# Side-chain swaps in a minibinder against an Asgard SCP2 domain

The target is an SCP2 domain-containing protein from the Asgard group.

Target sequence: MEEMLGMTTKKETIEELENARKELLTEENQKDLKGWTRVVQFHFKDIDEYWHFEVNDGVPGPLVNEEADDADIRIKMDEDVFLGIMAGEINRMKAFTSGKVKVKAALKDISKLTKFM

Starting binder: PLSAASRRVLREVRREVEEALEEAERRGEDPFVWLTPDSPYGFLFAELLYLEEIERSGDPEAFEDFLEYREQ

Structure prediction before any mutation:
């Protein structure tokens, strides 16, 4: 009955979120993210679904399917845009410049935002 | 593959972007806002996206796309 009131995130989308989260664990990213503690949130606005994870001194925590209280990095797009970017079918630079992807963050974090798209 | 001249331009542009971010931080300008392409810091973010794609791919077409973006 509650399923009639909401849409759910596709399995493929969750898999790509996990891939993005785990990519932070590469040696290169760990060097870049040392001391970086933030909450990262994705909002898939067409299905009104939120996912977030904590990053603690560069180490990503588990995905959580809910809106965070105070996310530091907020990324918003339609679900199919996210999948298109991850599959290399949508150019992420053009998605951002055309407004298909919106990002909210502090200036000090801008250089790290490209890791999440 | 990118030419040596093109790689030189990319290094100069990356330095310019990094310097702009550092200067804004020194001025204490760190608003927590939605970045759009026409916002003061959304432009810098877009440039970083282009630079990373060029470095990742090495594609001369990606470099030309970036130059076109900068000329806008």
């Amino acid at each position: 009955m509650e399923e009639m009131l909401g849409m759910t995130t596709k399995k493929e989308t969750i898999e790509e979120l996990e891939n993005a989260r785990k990519e932070l664990l590469t040696e290169e990213n760990q060097k870049d993210l040392k001391g970086w503690t933030r909450v990262v949130q994705f909002h898939f606005k067409d299905i009104d679904e939120y996912w977030h994870f904590e990053v603690n001194d560069g180490v990503p925590g588990p995905l959580v399917n809910e809106e965070a209280d105070d996310a530091d990095i907020r990324i918003k797009m339609d679900e199919d845009v996210f999948l298109g970017i991850m599959a290399g079918e949508i150019n992420r630079m053009k998605a951002f410049t055309s407004g298909k992807v919106k990002v909210k963050a502090a200036l000090k974090d801008i250089s790290k935002l490209t890791k999440f798209m | 593959p990118l030419s040596a001249a093109s790689r030189r331009v990319l290094r100069e542009v990356r330095r310019e972007v990094e310097e702009a971010l550092e200067e804004a931080e020194r001025r204490g300008e760190d608003p927590f806002v939605w970045l759009t392409p026409d916002s003061p810091y959304g432009f810098l973010f877009a440039e970083l996206l282009y630079l990373e794609e060029i470095e990742r791919s090495g594609d001369p077409e990606a470099f030309e796309d970036f130059l076109e973006y900068r000329e806008q």

Nothing here is measured in a lab: the structures are computed predictions, and so is the effect of each swap.

## The binder's strand and second helix

Mutant 1 changes the binder from P to A at position 37, in a loop, and from F to M at position 45, in helix 2. P37 rests on target T97, and F45 covers a nonpolar patch of target F96, V103, I110, L113 and M117. Predicted affinity is lower, so the starting design remains the parent. A37 hardly reaches T97 and M45 loses V103, suggesting that the slimmer side chains cover this surface less well.

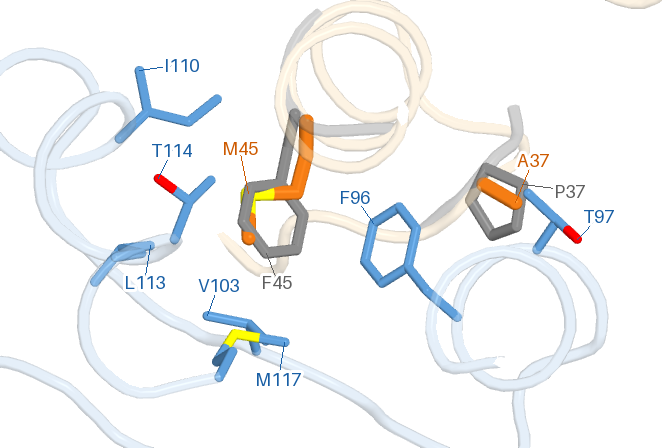
Binder swaps P37A and F45M near target F96, T97 and I110, with old side chains in gray, new ones in orange and target residues in blue. Dashes in these pictures mark polar contacts in a single prediction; the description keeps to bonds found in a majority of the models.

Mutant 2 swaps E to D at position 18, in helix 1, and W to D at position 34, in the strand. E18 has no lasting target contact, while W34 lies across target R74, K76, K102, V103 and K104. The pair is predicted to be beneficial and becomes the parent. D18 stays clear of the target and D34 only grazes V103 and K104, while binder L35 and L48 gain contacts with target V103 and T114, respectively. An acid may suit this basic surface, although no salt bridge appears.

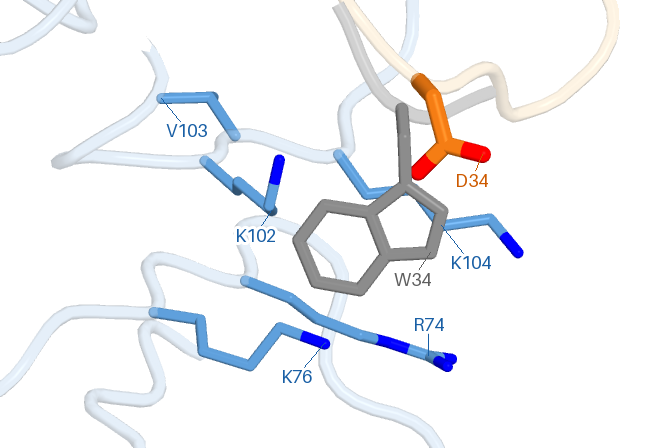
Binder W34D beside target R74, K76, K102, V103 and K104.

Mutant 3 makes two swaps in helix 2, F to Y at position 45 and L to F at position 49. F45 occupies the nonpolar patch, and L49 touches target R92, M93 and T114. Predicted affinity falls sharply. Y45 gives up T114 and M117 for V103, F49 picks up M117, and binder E52 loses its hydrogen bond to T114. The added bulk, or a hydroxyl among nonpolar groups, may unsettle the helix.

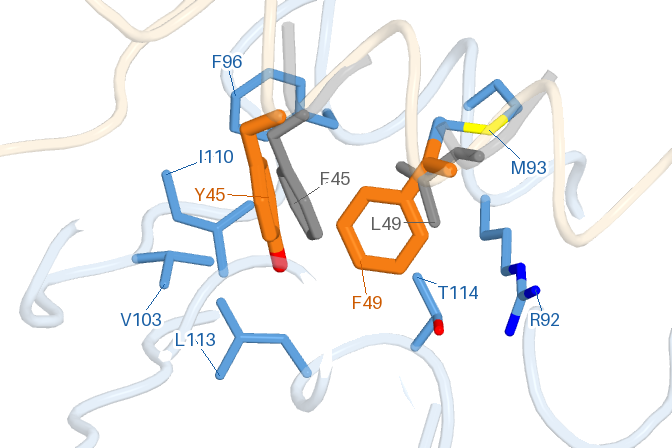
Binder F45Y and L49F among target R92, M93, F96, I110 and T114.

Mutant 4 has L to A at position 35, just past the strand, and Y to F at position 41, in helix 2. L35 touches target F96 and V103, with a backbone hydrogen bond to the latter, and Y41 meets target L107 and I110. It ranks far lower than the parent. A35 keeps its partners with less nonpolar surface, while F41 and binder L21 both lose I110. Looser packing is a plausible cause.

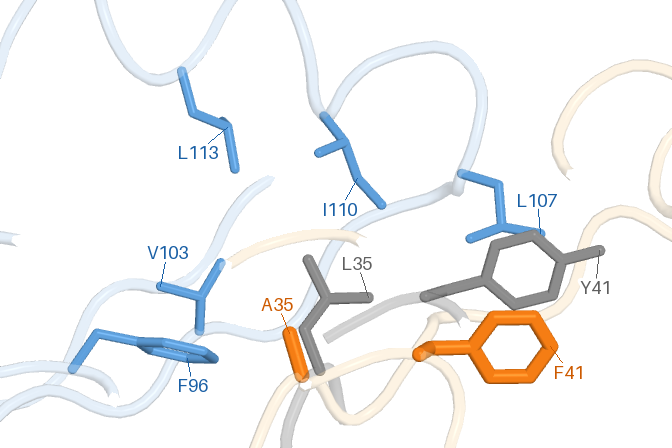
Binder L35A and Y41F near target F96, V103, L107 and I110.

In mutant 5, the swaps are F to Y at position 32, in the strand, and L to A at position 49. F32 lies against target D72, R74, K104 and A105, and L49 against target R92, M93 and T114. The mutant comes out far behind in the prediction. Y32 gains a hydrogen bond to R74 but leaves D72 and A105, and A49 reaches only M93. The new bond apparently cannot offset the lost packing.

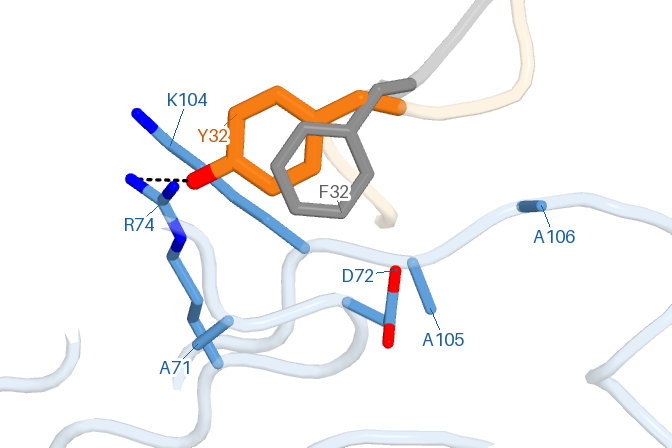
Binder F32Y beside target D72, R74, K104 and A105.

Mutant 6 alters helix 2 with G to N at position 42 and L to F at position 48. G42 just brushes target F96, and L48 contacts target I110, S111 and T114. The combination is predicted to be strongly deleterious. The binder can no longer be placed reliably, so crowding by either larger side chain is only a guess.

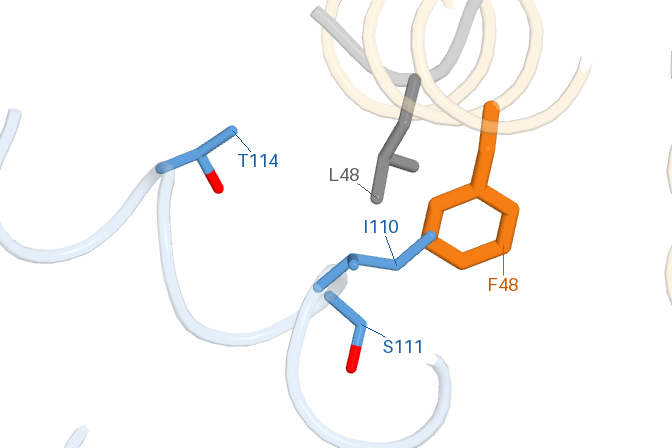
Binder L48F with target I110, S111 and T114.

Mutant 7 stays in helix 2, with A to Y at position 46 and Y to H at position 50. A46 touches target F96, and Y50 touches target M93. Predicted affinity falls. Y46 spreads over M93, F96 and T97, and H50 keeps M93, but binder L48 loses T114 and binder Y69 loses T97. The large ring at position 46 may gain contacts at other residues' expense.

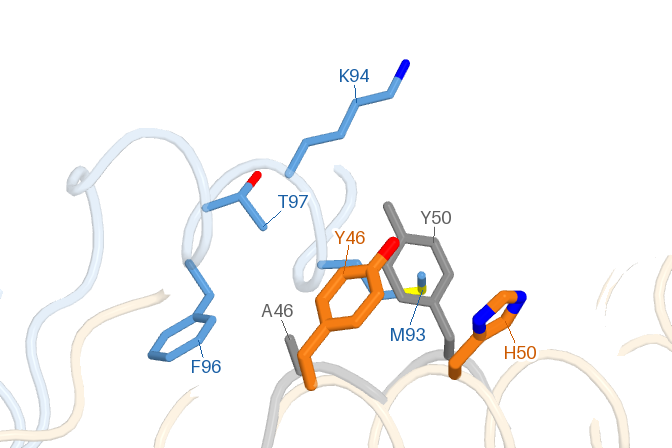
Binder A46Y and Y50H near target M93, F96 and T97.

Mutant 8 pairs G to R at position 42 with E to I at position 52, also in helix 2. G42 sits near target F96, while E52 forms a salt bridge with target R92 and a hydrogen bond with target T114. Predicted affinity is much lower, and the binding geometry becomes uncertain. Isoleucine cannot make either polar interaction, and position 42 may lack room for a side chain, which would also fit mutant 6.

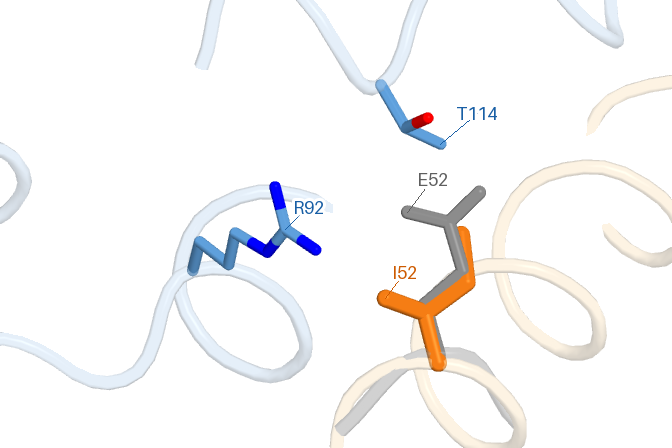
Binder E52I, laid onto the parent's pose, near target R92 and T114.

## The loop before the strand and the neighboring helices

Mutant 9 swaps E to M at position 29 and P to A at position 31, both in the loop leading into the strand. E29 has no persistent target contact, and P31 skims target A105 and A106. Predicted affinity rises, and this mutant becomes the parent. Both new side chains touch target L107. The M29 backbone hydrogen-bonds to that of L107 and K108, the A31 backbone bonds to L107, and binder E25 gains a salt bridge with target K112. Removing proline frees a backbone NH and methionine adds nonpolar surface, so either swap could help seat the loop.

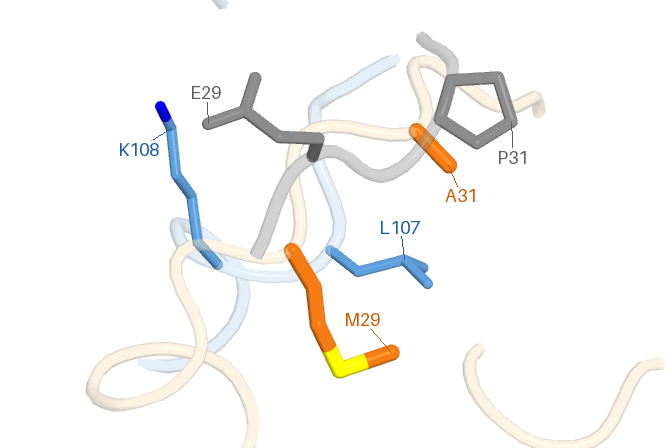
Binder E29M and P31A beside target L107 and K108.

Mutant 10 carries V to T at position 33, in the strand, and Y to F at position 50. V33 pairs through its backbone with target A105, and Y50 leans on target M93. It ranks far lower. Both contacts survive, although the binder's E25 loses its salt bridge to target K112. The contacts do not readily explain so large a drop.

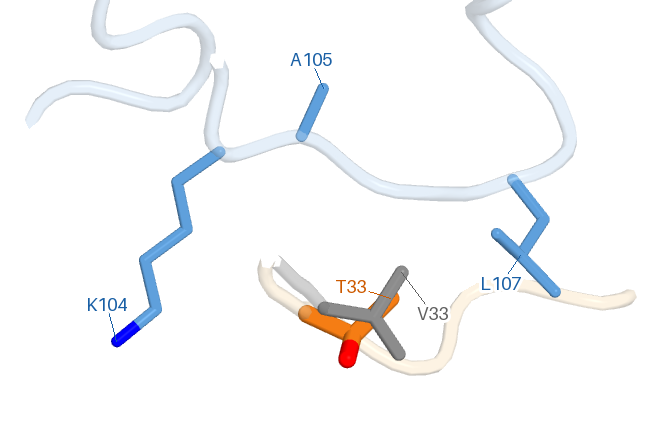
Binder V33T near target K104, A105 and L107.

Mutant 11 combines E to V at position 25, in helix 1, with V to T at position 33. E25 hydrogen-bonds to target S111 and forms the salt bridge with target K112, while V33 pairs with target A105. Predicted affinity is lower. T33 keeps the pairing, but V25 merely touches target K108, and binder M29 loses its backbone bond to that residue. The missing carboxylate is a likely contributor.

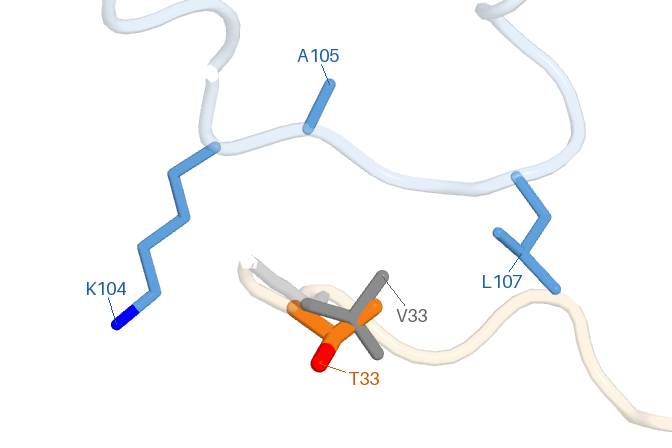
Binder V33T with target K104, A105 and L107.

Mutant 12 has M to Q at position 29 and L to Y at position 49. M29 touches target L107 and bonds to the backbone there and at K108, while L49 now contacts target R92, M93, F96 and T114. The prediction puts this mutant far behind. Q29 still touches L107 but loses the backbone bonds. Y49 bonds to the backbone of target M117 while leaving F96 and T114. Both sites may prefer their less polar originals.

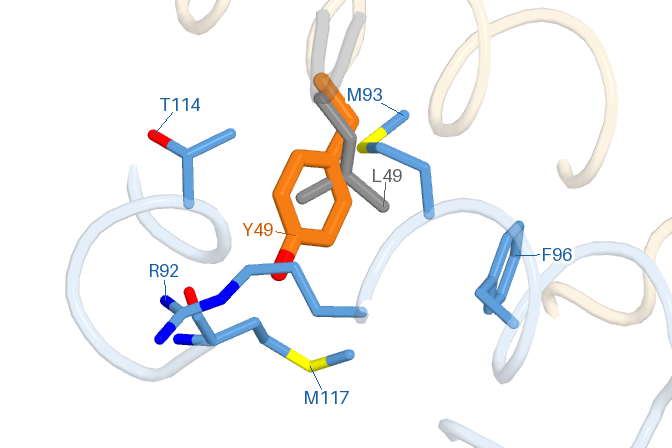
Binder L49Y among target R92, M93, F96, T114 and M117.

Mutant 13 swaps E to V at position 25 and D to N at position 30, in the loop. E25 engages target S111 and K112, whereas D30 makes only glancing contact with target A106 and K108. The pair is predicted to be deleterious. N30 remains marginal, V25 again trades its polar bonds for contact with K108, and binder M29 again loses its bond there. The repeat suggests that an acid suits position 25, beside these target lysines.

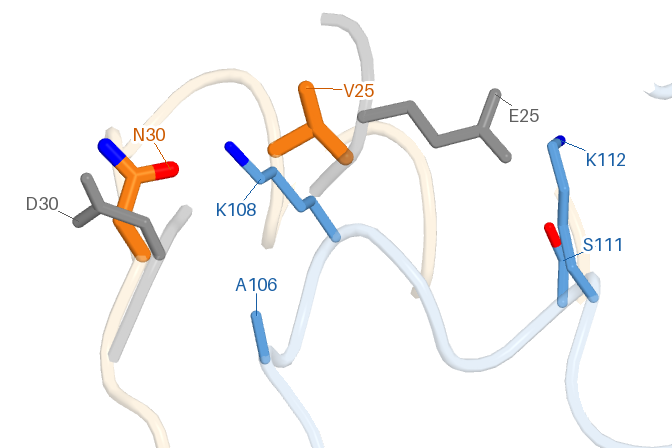
Binder E25V and D30N near target K108, S111 and K112.

Mutant 14 introduces V to Y at position 33 and L to E at position 49. V33 pairs with target A105, and L49 sits among target R92, M93, F96 and T114. Predicted affinity falls steeply. Y33 adds contact with target L107, but the binder's loop loses backbone bonds to L107 and K108. E49 forms a salt bridge with R92 yet leaves F96, and binder R56 comes close to the like-charged R92. The new bridge may be a poor exchange for nonpolar packing.

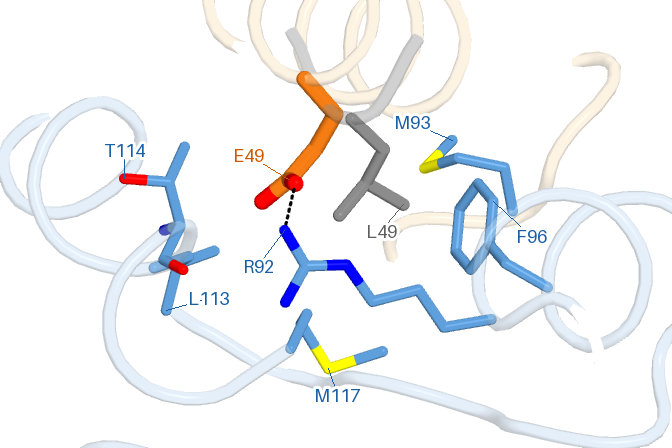
Binder L49E among target R92, M93, F96 and T114.

Mutant 15 has D to E at position 30 and L to K at position 49. D30 lightly touches target A106 and K108, and L49 again starts against target R92, M93, F96 and T114. Predicted affinity is far lower, and no dependable arrangement of the complex emerges. Lysine could be repelled by R92. More broadly, the results with F, A, Y, E and K suggest that position 49 needs leucine's size and nonpolar character, though each comes with a second swap.

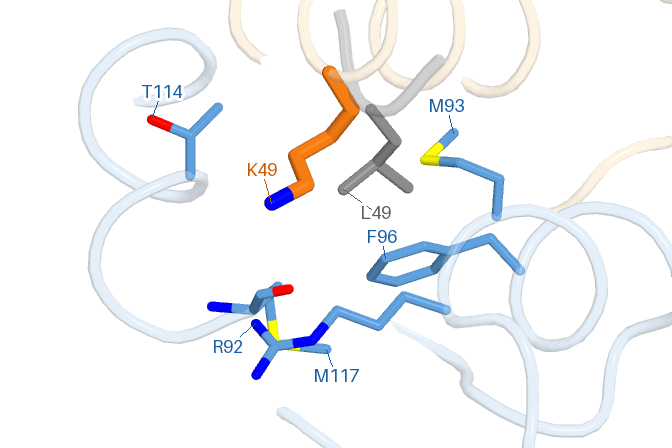
Binder L49K near target R92, M93, F96 and T114.

## The first helix and the interface rim

Mutant 16 swaps A to M at position 24, in helix 1, and E to Q at position 71, in helix 3. A24 scarcely reaches target L107 and K108, and E71 has no regular target contact. The mutant comes out ahead in the prediction and becomes the parent. M24 extends onto target L107 and I110, while Q71 stays off the interface. Better coverage of that nonpolar pair is the likelier explanation, although the swaps are not tested separately.

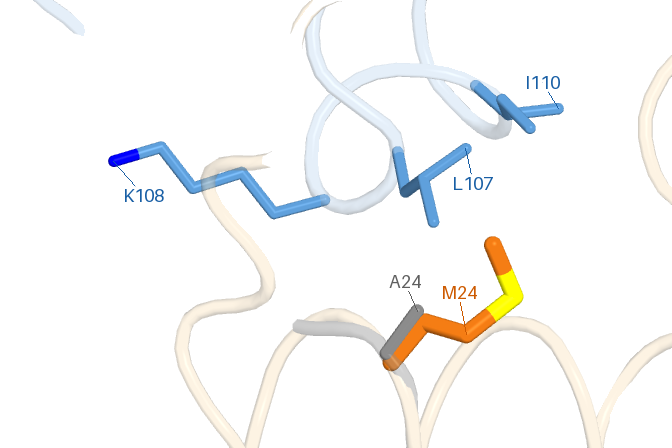
Binder A24M beside target L107, K108 and I110.

Mutant 17 carries V to T at position 33 and T to E at position 36, in the loop after the strand. V33 pairs with target A105 and now also touches target L107, while T36 grazes target F96. The change is predicted to be neutral, and the parent is kept. T33 retains the pairing but loses L107, and E36 only brushes target K102. Threonine thus seems tolerable here, which shifts suspicion in mutants 10 and 11 toward the accompanying swaps.

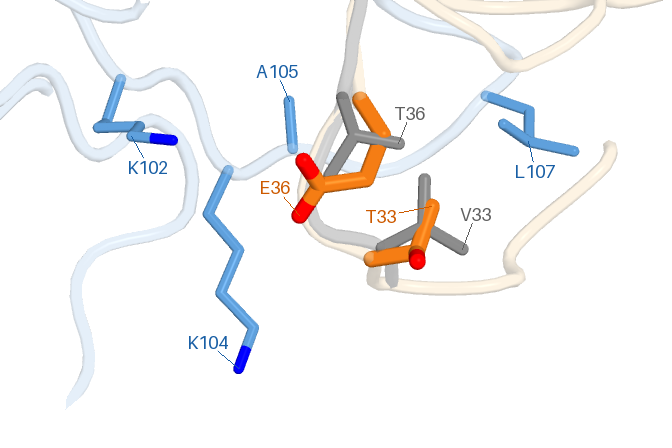
Binder V33T and T36E near target K102, K104, A105 and L107.

Mutant 18 has D to N at position 30 and E to P at position 52. In this parent, D30 forms a salt bridge with target K108, and E52 engages target R92 and T114. Predicted affinity is much lower. N30 touches K108 without the charge pairing, P52 makes no lasting target contact, and binder E25 loses its bridge to target K112. As in mutant 8, removing E52's carboxylate is probably costly, and proline may also distort the helix.

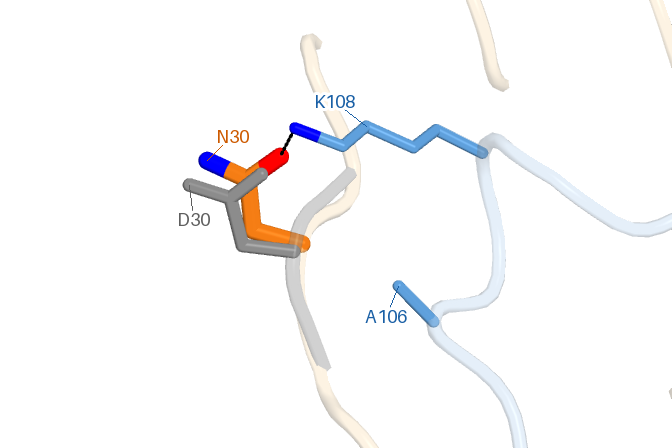
Binder D30N beside target A106 and K108.

Mutant 19 joins D to N at position 30 with Y to F at position 50. D30 pairs with the charge of target K108, and Y50 contacts target M93. It ranks lower than the parent. N30 replaces the salt bridge with a hydrogen bond, and F50 keeps M93. The lost charge may matter, but every mutant that replaces Y50 also falls behind, hinting at a role for tyrosine that the contacts do not reveal.

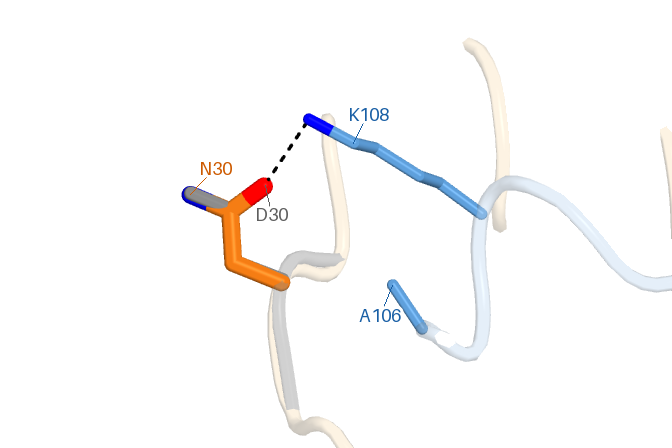
Binder D30N with target A106 and K108.

## The resulting complex

Mutant 16 is the best design overall, with a confidently modelled interface and much higher predicted affinity than the starting binder. It carries the swaps of mutants 2, 9 and 16, which give D18, M24, M29, A31, D34 and Q71.

Final binder: PLSAASRRVLREVRREVDEALEEMERRGMDAFVDLTPDSPYGFLFAELLYLEEIERSGDPEAFEDFLEYRQQ

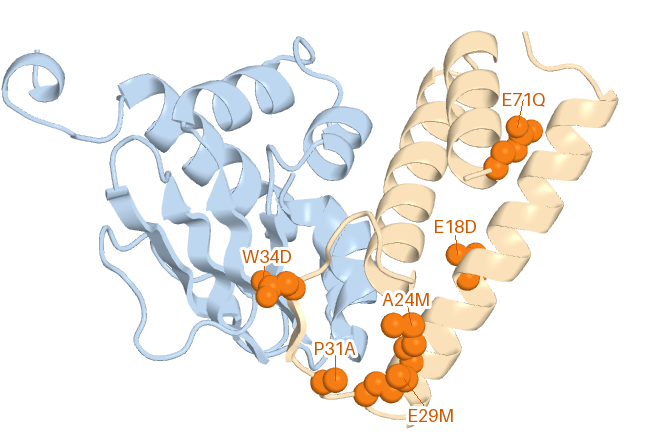
The final complex, with the target in pale blue, the binder in pale orange and side chains that differ from the start as orange spheres.

## What the target wants

The predictions favor a close nonpolar fit on the target's helical face. Binder F45 and L49 cover the patch around target M93, F96, I110 and M117, supported by L35, Y41 and L48. Positions 42 and 46 appear best kept small, and position 50 kept as tyrosine. Around target L107, the favored combination is methionine at binder positions 24 and 29 with alanine at 31.

They also favor backbone pairing of binder positions 33 and 35 with target A105 and V103, flanked by F32, while a large aromatic at position 34 is dispensable. At the rim, acids at binder positions 25, 30 and 52 complement target K112, K108 and R92, respectively.

Because all swaps come in pairs, these single-position preferences are inferences. The predictions argue against neutralizing those acids, putting proline at position 52, resizing or charging position 49, and giving up nonpolar packing for an isolated hydrogen bond or salt bridge.